# A minibinder against the sulfur carrier subunit of molybdopterin synthase

The target was the bacterial sulfur carrier subunit of molybdopterin synthase. Its binding site comprised a set of strands bearing aromatic and aliphatic side chains, bordered by a helix, loops and several charged residues.

Target sequence: MEIRVEFFGIPRQRAGQSAAAISLTAPATLATLLGELGQQFPGLEGECIERGALRPGYLASIDGDRFVSDPSEIIADGNSVLILSAEAGG

Starting binder, 74 residues: SLSASERAHQMKILIRLLRNLLPKFPPERRREVERKIERYRRIVEAIEAGDEEAEEALTEEDVEELASIVAEAA

Structure prediction before any mutation:
Amino acid sequence: MEIRVEFFGIPRQRAGQSAAAISLTAPATLATLLGELGQQFPGLEGECIERGALRPGYLASIDGDRFVSDPSEIIADGNSVLILSAEAGG
Amino acid sequence: SLSASERAHQMKILIRLLRNLLPKFPPERRREVERKIERYRRIVEAIEAGDEEAEEALTEEDVEELASIVAEAA
């Protein structure tokens, strides 16, 4: 399966690009995706991602429907996953 | 770097997320955010309809602005 990831704010800077296409073996969860992102984009690890989880101050959303934080949340083929900074400076 | 269609795609998803977050804003800020959503929605729709002038109206800075507003509501 393939997941499109969209990076914004600090995640965009740390990834070094605005988007990525990530191939995963189904079934995949948020934790699976975040773990793969940390491996492919080392700049995310330690700041935005830690061991398959978002660090405090960062958010994920699936297709813009709502924020998701449950590591077991299912990611479906063709989903877009947004990775954003949680704070707007204030 | 992102193409115009990729910027439009990112903006469209941000607008969807921001619409879900509208109730979290104070009333005066909510109205301002709604106006921004409507403006960008029209630009995205124009890009999707093949309006080449609209492609230049949607920048990466506009995308990051909306992402920052989403973060404000989170």

All structures and changes in binding described here were computed predictions, with none measured in the laboratory.

In the starting model, the binder engaged the site mainly through helices 1 and 4. Binder Q10, L14, V63 and A67 gathered around target F8, while L17, L21, V70 and A74 met target F67. Salt bridges joined binder R16 to target D65, and binder E60 and E64 to target R12. In each round, a script edited the best design so far, termed the parent sequence.

## The polar margins and the approach to target F8

Round 1 combined L to I at position 2, I to Y at position 13 and E to H at position 64, and its evaluation suggested far poorer binding. In the parent sequence, L2 had rested on target S18 and I13 on target L82, while E64 had engaged target R12 and the G9 backbone. The variant could not be placed reliably on the target, so no contacts explained the loss. It was discarded.

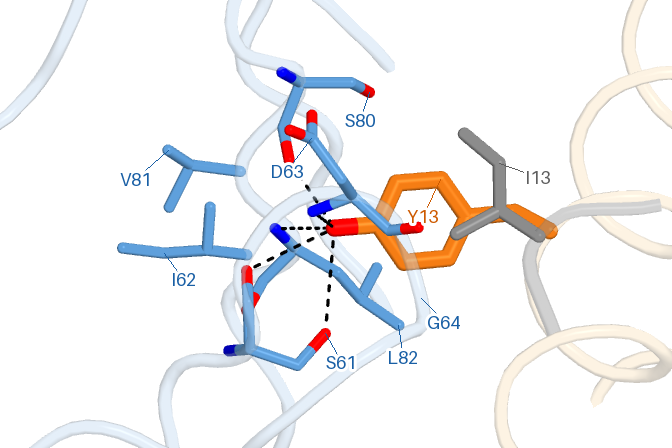
The I to Y edit at position 13, with the old side chain gray, the new one orange, and target residues including S61, D63 and L82 blue. Here and below, any dashes link polar atoms that lie close in one sampled model; the discussion ignores those that don't recur across predictions.

Upon changing H to F at position 9, R to L at position 16 and E to I at position 64 in round 2, the complex was predicted to form much less readily. Hydrophobic groups replaced the polar partners of target E6, D65 and R12, and no dependable binding arrangement emerged. Losing these together may have been too costly, and none of the edits was kept.

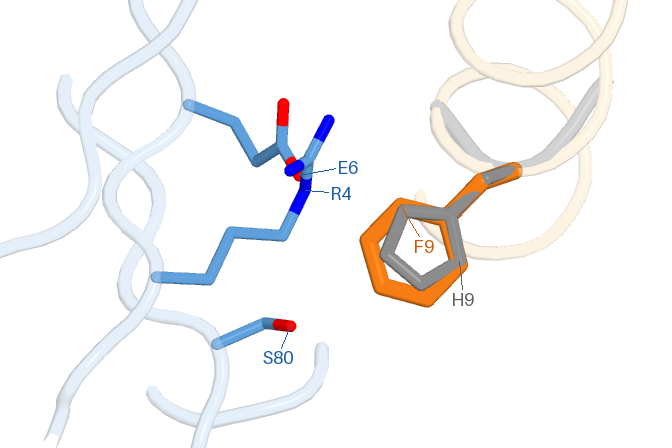
The H to F edit at position 9, laid onto the earlier design's pose beside target R4, E6 and S80.

Round 3 examined H to D at position 9 alone, and the result was a loss of predicted binding relative to the parent sequence, which was retained. Histidine had formed a hydrogen bond with target E6, whereas aspartate found no lasting partner. A short, negatively charged side chain was probably a poor neighbor for that glutamate.

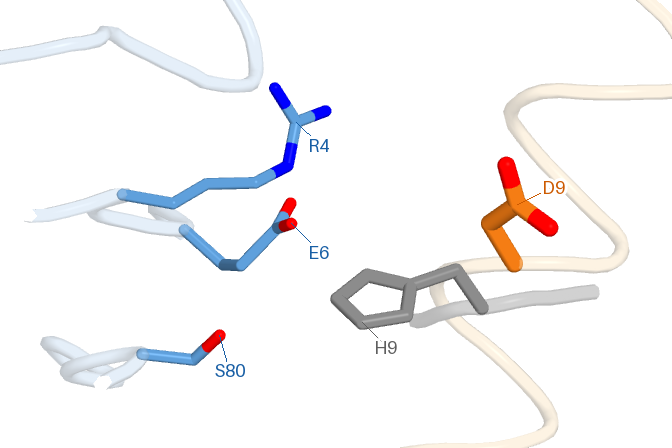
The H to D edit at position 9, with target R4, E6 and S80.

Judged against the parent sequence, S to N at position 1 with A to I at position 67 conferred improved predicted binding in round 4. Binder N1 only grazed target R12, where serine had made no steady contact. I67 lay against target F8 as alanine had, and its larger hydrophobic surface plausibly covered the ring better, although the edits were not separated. Elsewhere, binder L2 moved from target S18 to R12, binder E6 gained a hydrogen bond to target S18, and Q10 exchanged its hydrogen bonds to target E6 and S18 for one to the F7 backbone. Both edits were carried forward.

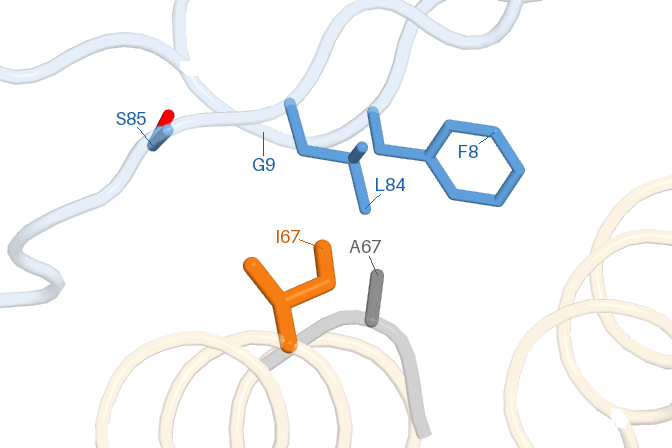
The A to I edit at position 67, with target F8, G9, L84 and S85.

## Helix 1 across the target's strands

The round 5 variant, Q to N at position 10 with L to P at position 17, was expected to lose much of its affinity and was set aside. Q10 had contacted target F7 and F8, and L17 had lain against target G64 and L82. The variant had no reliable placement. Asparagine has less reach than glutamine, and proline tends to break helices, so either could have contributed.

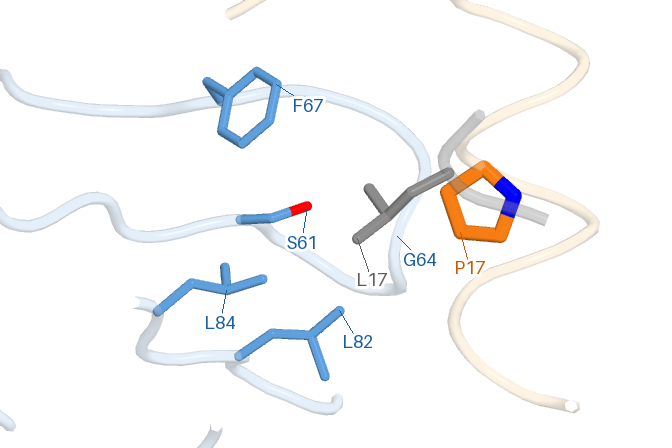
The L to P edit at position 17, superimposed on the earlier design's pose near target G64, F67 and L82.

Round 6, L to R at position 2 with L to P at position 17, was a large regression in predicted binding, and the parent sequence stood. L2 had leaned on target R12, where another arginine might be repelled, but the modelled complex was again too uncertain to interpret. The recurrence of proline pointed to distortion of helix 1 as a likely shared cause.

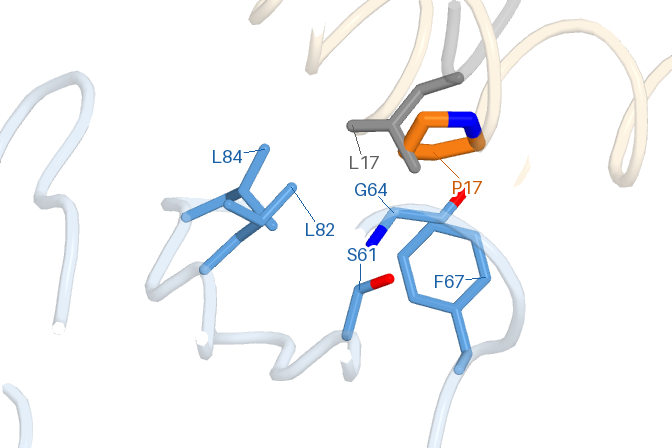
The L to P edit at position 17, with target S61, G64, F67, L82 and L84.

In round 7, assessment of L to M at position 14 with R to L at position 16 suggested essentially unchanged binding, and neither edit was adopted. The flexible methionine preserved the contact with target F8 and also reached L84. Binder L16 only brushed target D63 and G64, giving up arginine's salt bridge to D65 and hydrogen bond to the D63 backbone. Either those polar contacts mattered little or methionine compensated for them.

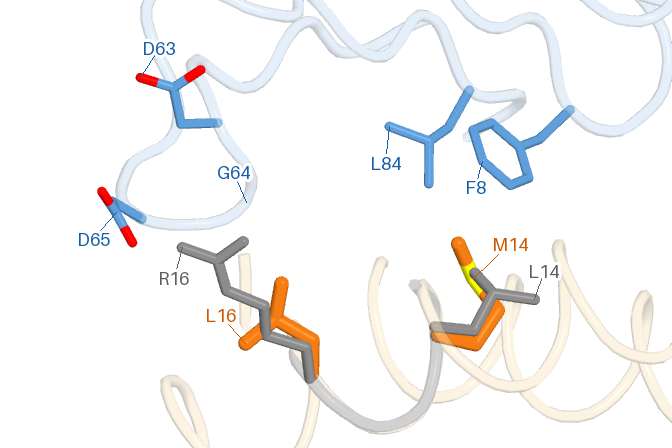
The edits L to M at position 14 and R to L at position 16, with target F8, D63, G64, D65 and L84.

With E to S at position 6, L to H at position 14 and L to V at position 17 in round 8, the complex was predicted to form less readily. The binder shifted on the target, and its S6 lacked the former hydrogen bond to target S18. H14 bonded to target E6 instead of covering F8, while H9 lost its hold on that glutamate. V17 met target F67 and L82 instead of G64 and L82. A polar residue at position 14 may have encouraged the shift. The variant was dropped.

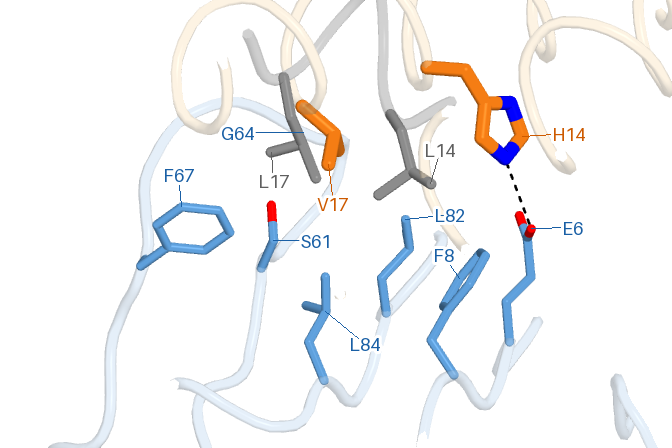
The edits L to V at position 17 and L to H at position 14, with target residues including E6, F8, F67 and L82.

Round 9 tested E to Q at position 6, R to H at position 16 and L to Y at position 17, and gave a large loss of computed binding. Binder Q6 no longer held target S18, and H16 made only glancing contact with target D63, without the bridge to D65. Y17 spread over target S61, D63, G64 and L82 and formed hydrogen bonds to the target backbone. These added contacts did not rescue the variant, perhaps because the ring was too bulky there, and the parent sequence remained.

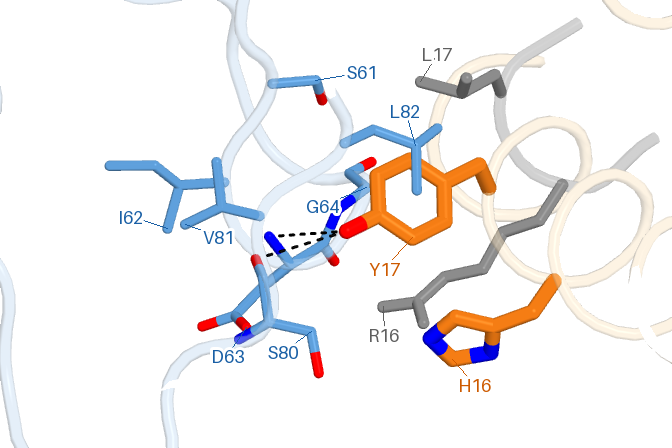
The edits L to Y at position 17 and R to H at position 16, with target residues including S61, D63, G64 and S80.

Compared with the parent sequence, L to V at position 14 diminished predicted binding in round 10 and was not kept. Valine still touched target F8, and binder I67 gained contact with target L84, so the contacts alone did not explain the decline. Valine's shorter reach and lower helix propensity than leucine or methionine were possible reasons.

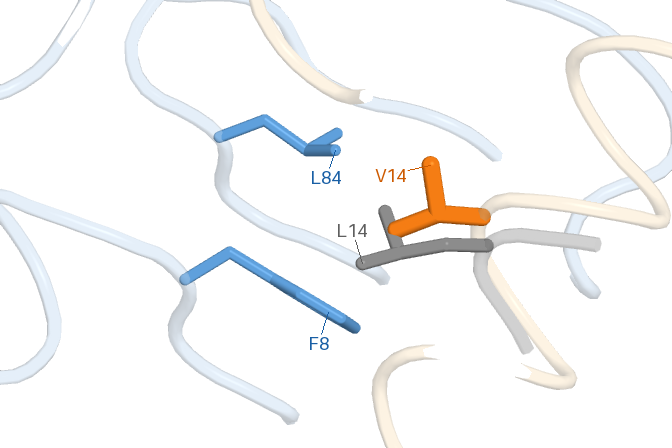
The L to V edit at position 14, with target F8 and L84.

The round 11 variant, I to L at position 13 with A to N at position 71, was predicted to lose affinity. L13 kept target L82 but left F8 for E6, D63 and S80. On helix 4, N71 retained alanine's contact with target A86 and added hydrogen bonds to the S85 and E87 backbones, while binder A74 lost target L59. The new polar contacts may not have repaid the lost hydrophobic packing. Neither edit was retained.

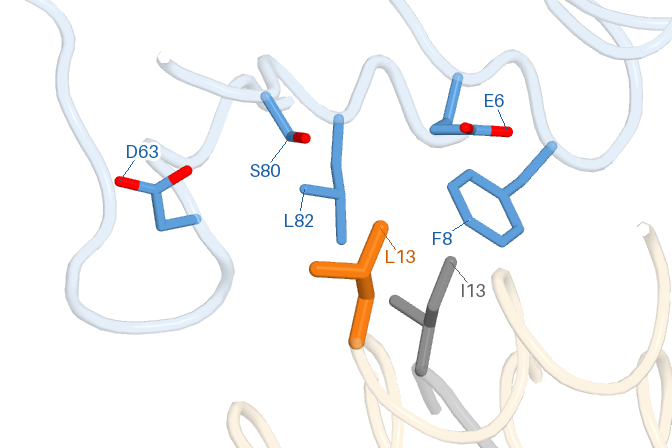
The I to L edit at position 13, with target E6, F8, D63, S80 and L82.

Round 12, N to S at position 1 with Q to F at position 10, marked a steep regression in modelled binding and was discarded. Position 1 still only skimmed target R12, making position 10 the likelier cause. F10 lay against target F8 and L82 but could not supply glutamine's hydrogen bond to the F7 backbone. Binder I13 and L14 both lost target F8, suggesting that the new ring displaced its neighbors.

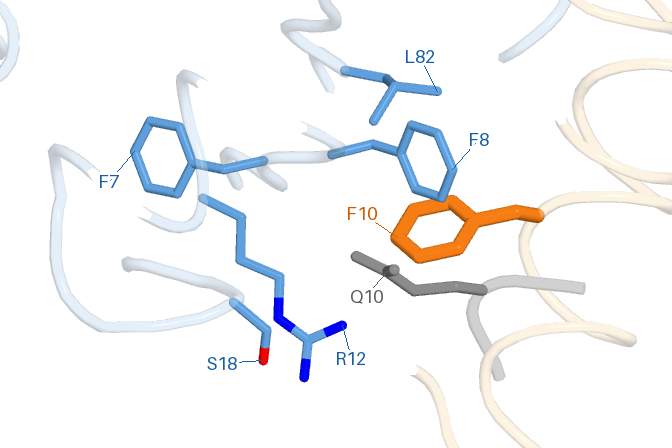
The Q to F edit at position 10, with target F7, F8, R12, S18 and L82.

## The flanks near target D65 and R12

In round 13, evaluating N to M at position 20 suggested better binding. Asparagine had formed a hydrogen bond to the backbone of target G64, whereas methionine lay along D65, R66 and F67. A long, flexible, nonpolar side chain probably gained more by covering this edge than a hydrogen bond could in competition with water. Although binder L17 lost contact with target L82, the edit entered the parent sequence.

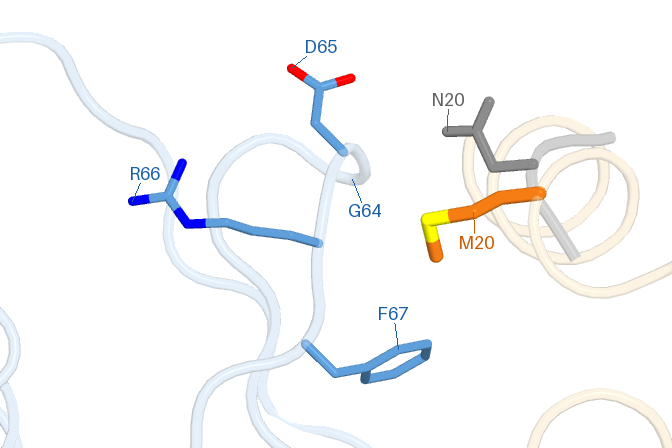
The N to M edit at position 20, with target G64, D65, R66 and F67.

Upon changing L to Y at position 2, L to Y at position 21 and E to F at position 64 in round 14, the complex was predicted to form more readily. Y2 and Y21 kept the leucines' respective partners, target R12 and F67. E64 had by then only grazed target G9, whereas F64 covered G9, I10 and Q13. Binder E60 gained a hydrogen bond to target Q13, and R16 one to the G64 backbone, while L17 and M20 lost target F67. The broader packing of F64 was a plausible contributor, though its effect was not isolated. All three edits were carried forward.

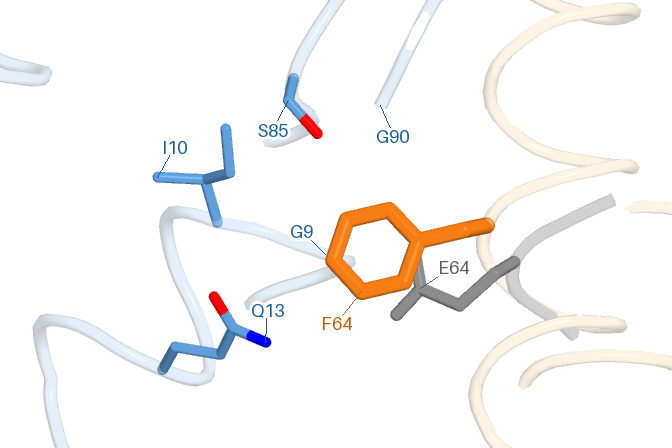
The E to F edit at position 64, with target residues including G9, I10 and Q13.

Round 15 examined Y to L at position 2 with M to N at position 20, and predicted binding fell below that of the parent sequence, which was kept. L2 still rested on target R12, while N20 replaced packing against target D65 with a hydrogen bond to its backbone. The hydrogen bonds gained in round 14 disappeared, as did the contact of F64 with target I10. The result agreed with a preference for methionine at position 20, although removing the tyrosine may also have mattered.

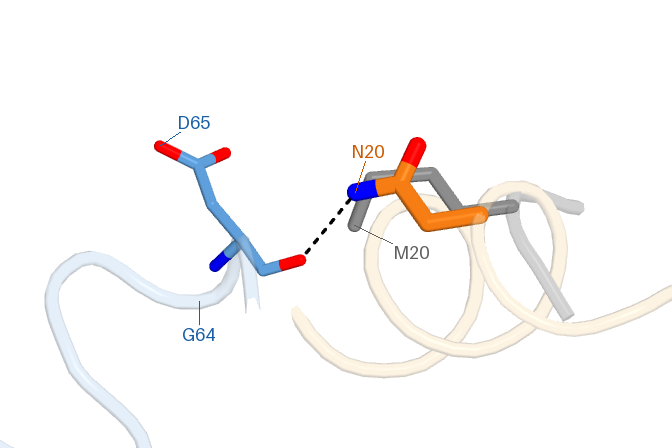
The M to N edit at position 20, with target G64 and D65.

Set against the parent sequence, L to E at position 17 greatly diminished predicted binding in round 16 and was rejected. Leucine had sat against target G64, and with glutamate no trustworthy complex was obtained. Burying a negative charge near target D63 and D65 was probably unfavorable.

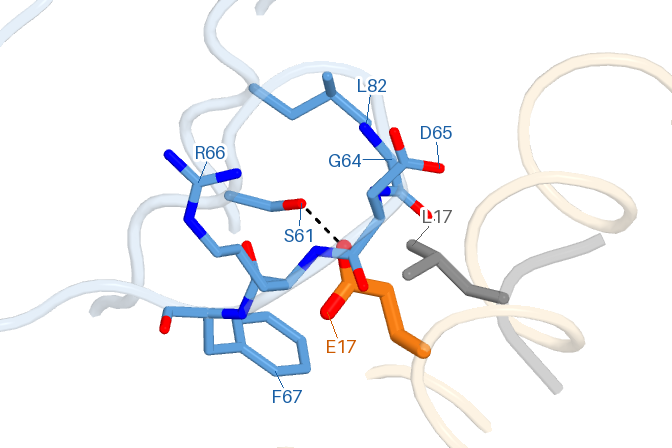
The L to E edit at position 17, with target residues including G64, D65, F67 and L82.

## The interface as a whole

The best design was that of round 14, with far better predicted binding than the start. It carried S to N at position 1, L to Y at positions 2 and 21, N to M at position 20, E to F at position 64 and A to I at position 67.

Final sequence: NYSASERAHQMKILIRLLRMYLPKFPPERRREVERKIERYRRIVEAIEAGDEEAEEALTEEDVFELISIVAEAA

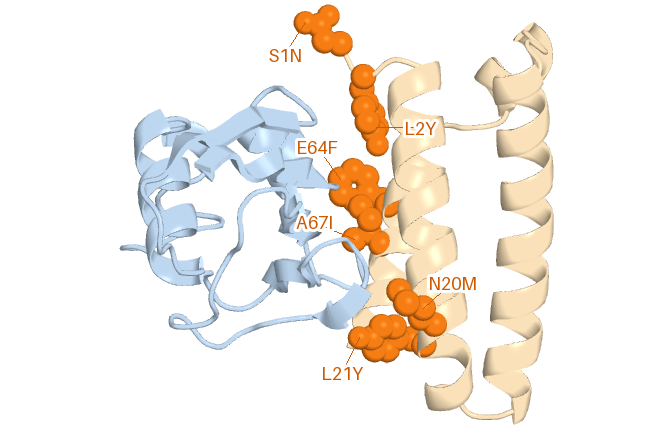
The whole final complex, with the target pale blue, the binder pale orange and the side chains that differ from the start as orange spheres.

The predictions favored a binder that enclosed target F8 with the aliphatic side chains I13, L14 and I67, placed L17 against target G64, and covered target F67 with Y21, V70 and A74. Single edits supported leucine over valine at position 14, leucine over glutamate at 17 and methionine over asparagine at 20. Aromatic residues at positions 2, 21 and 64 were favored as a group, and I67 only alongside N1. The preferred polar contacts were H9 with target E6 and, less directly established, Q10 with the target F7 backbone. R16 and E60 retained salt bridges, although R16 was replaceable when M14 accompanied the change.

The predictions disfavored acidic residues at binder positions 9 and 17 and a shortened side chain at 14. Combined edits also argued, less conclusively, against proline or tyrosine at 17, histidine at 14 and phenylalanine at 10. Overall, they favored preserving the central face of helix 1 and extending nonpolar packing around it.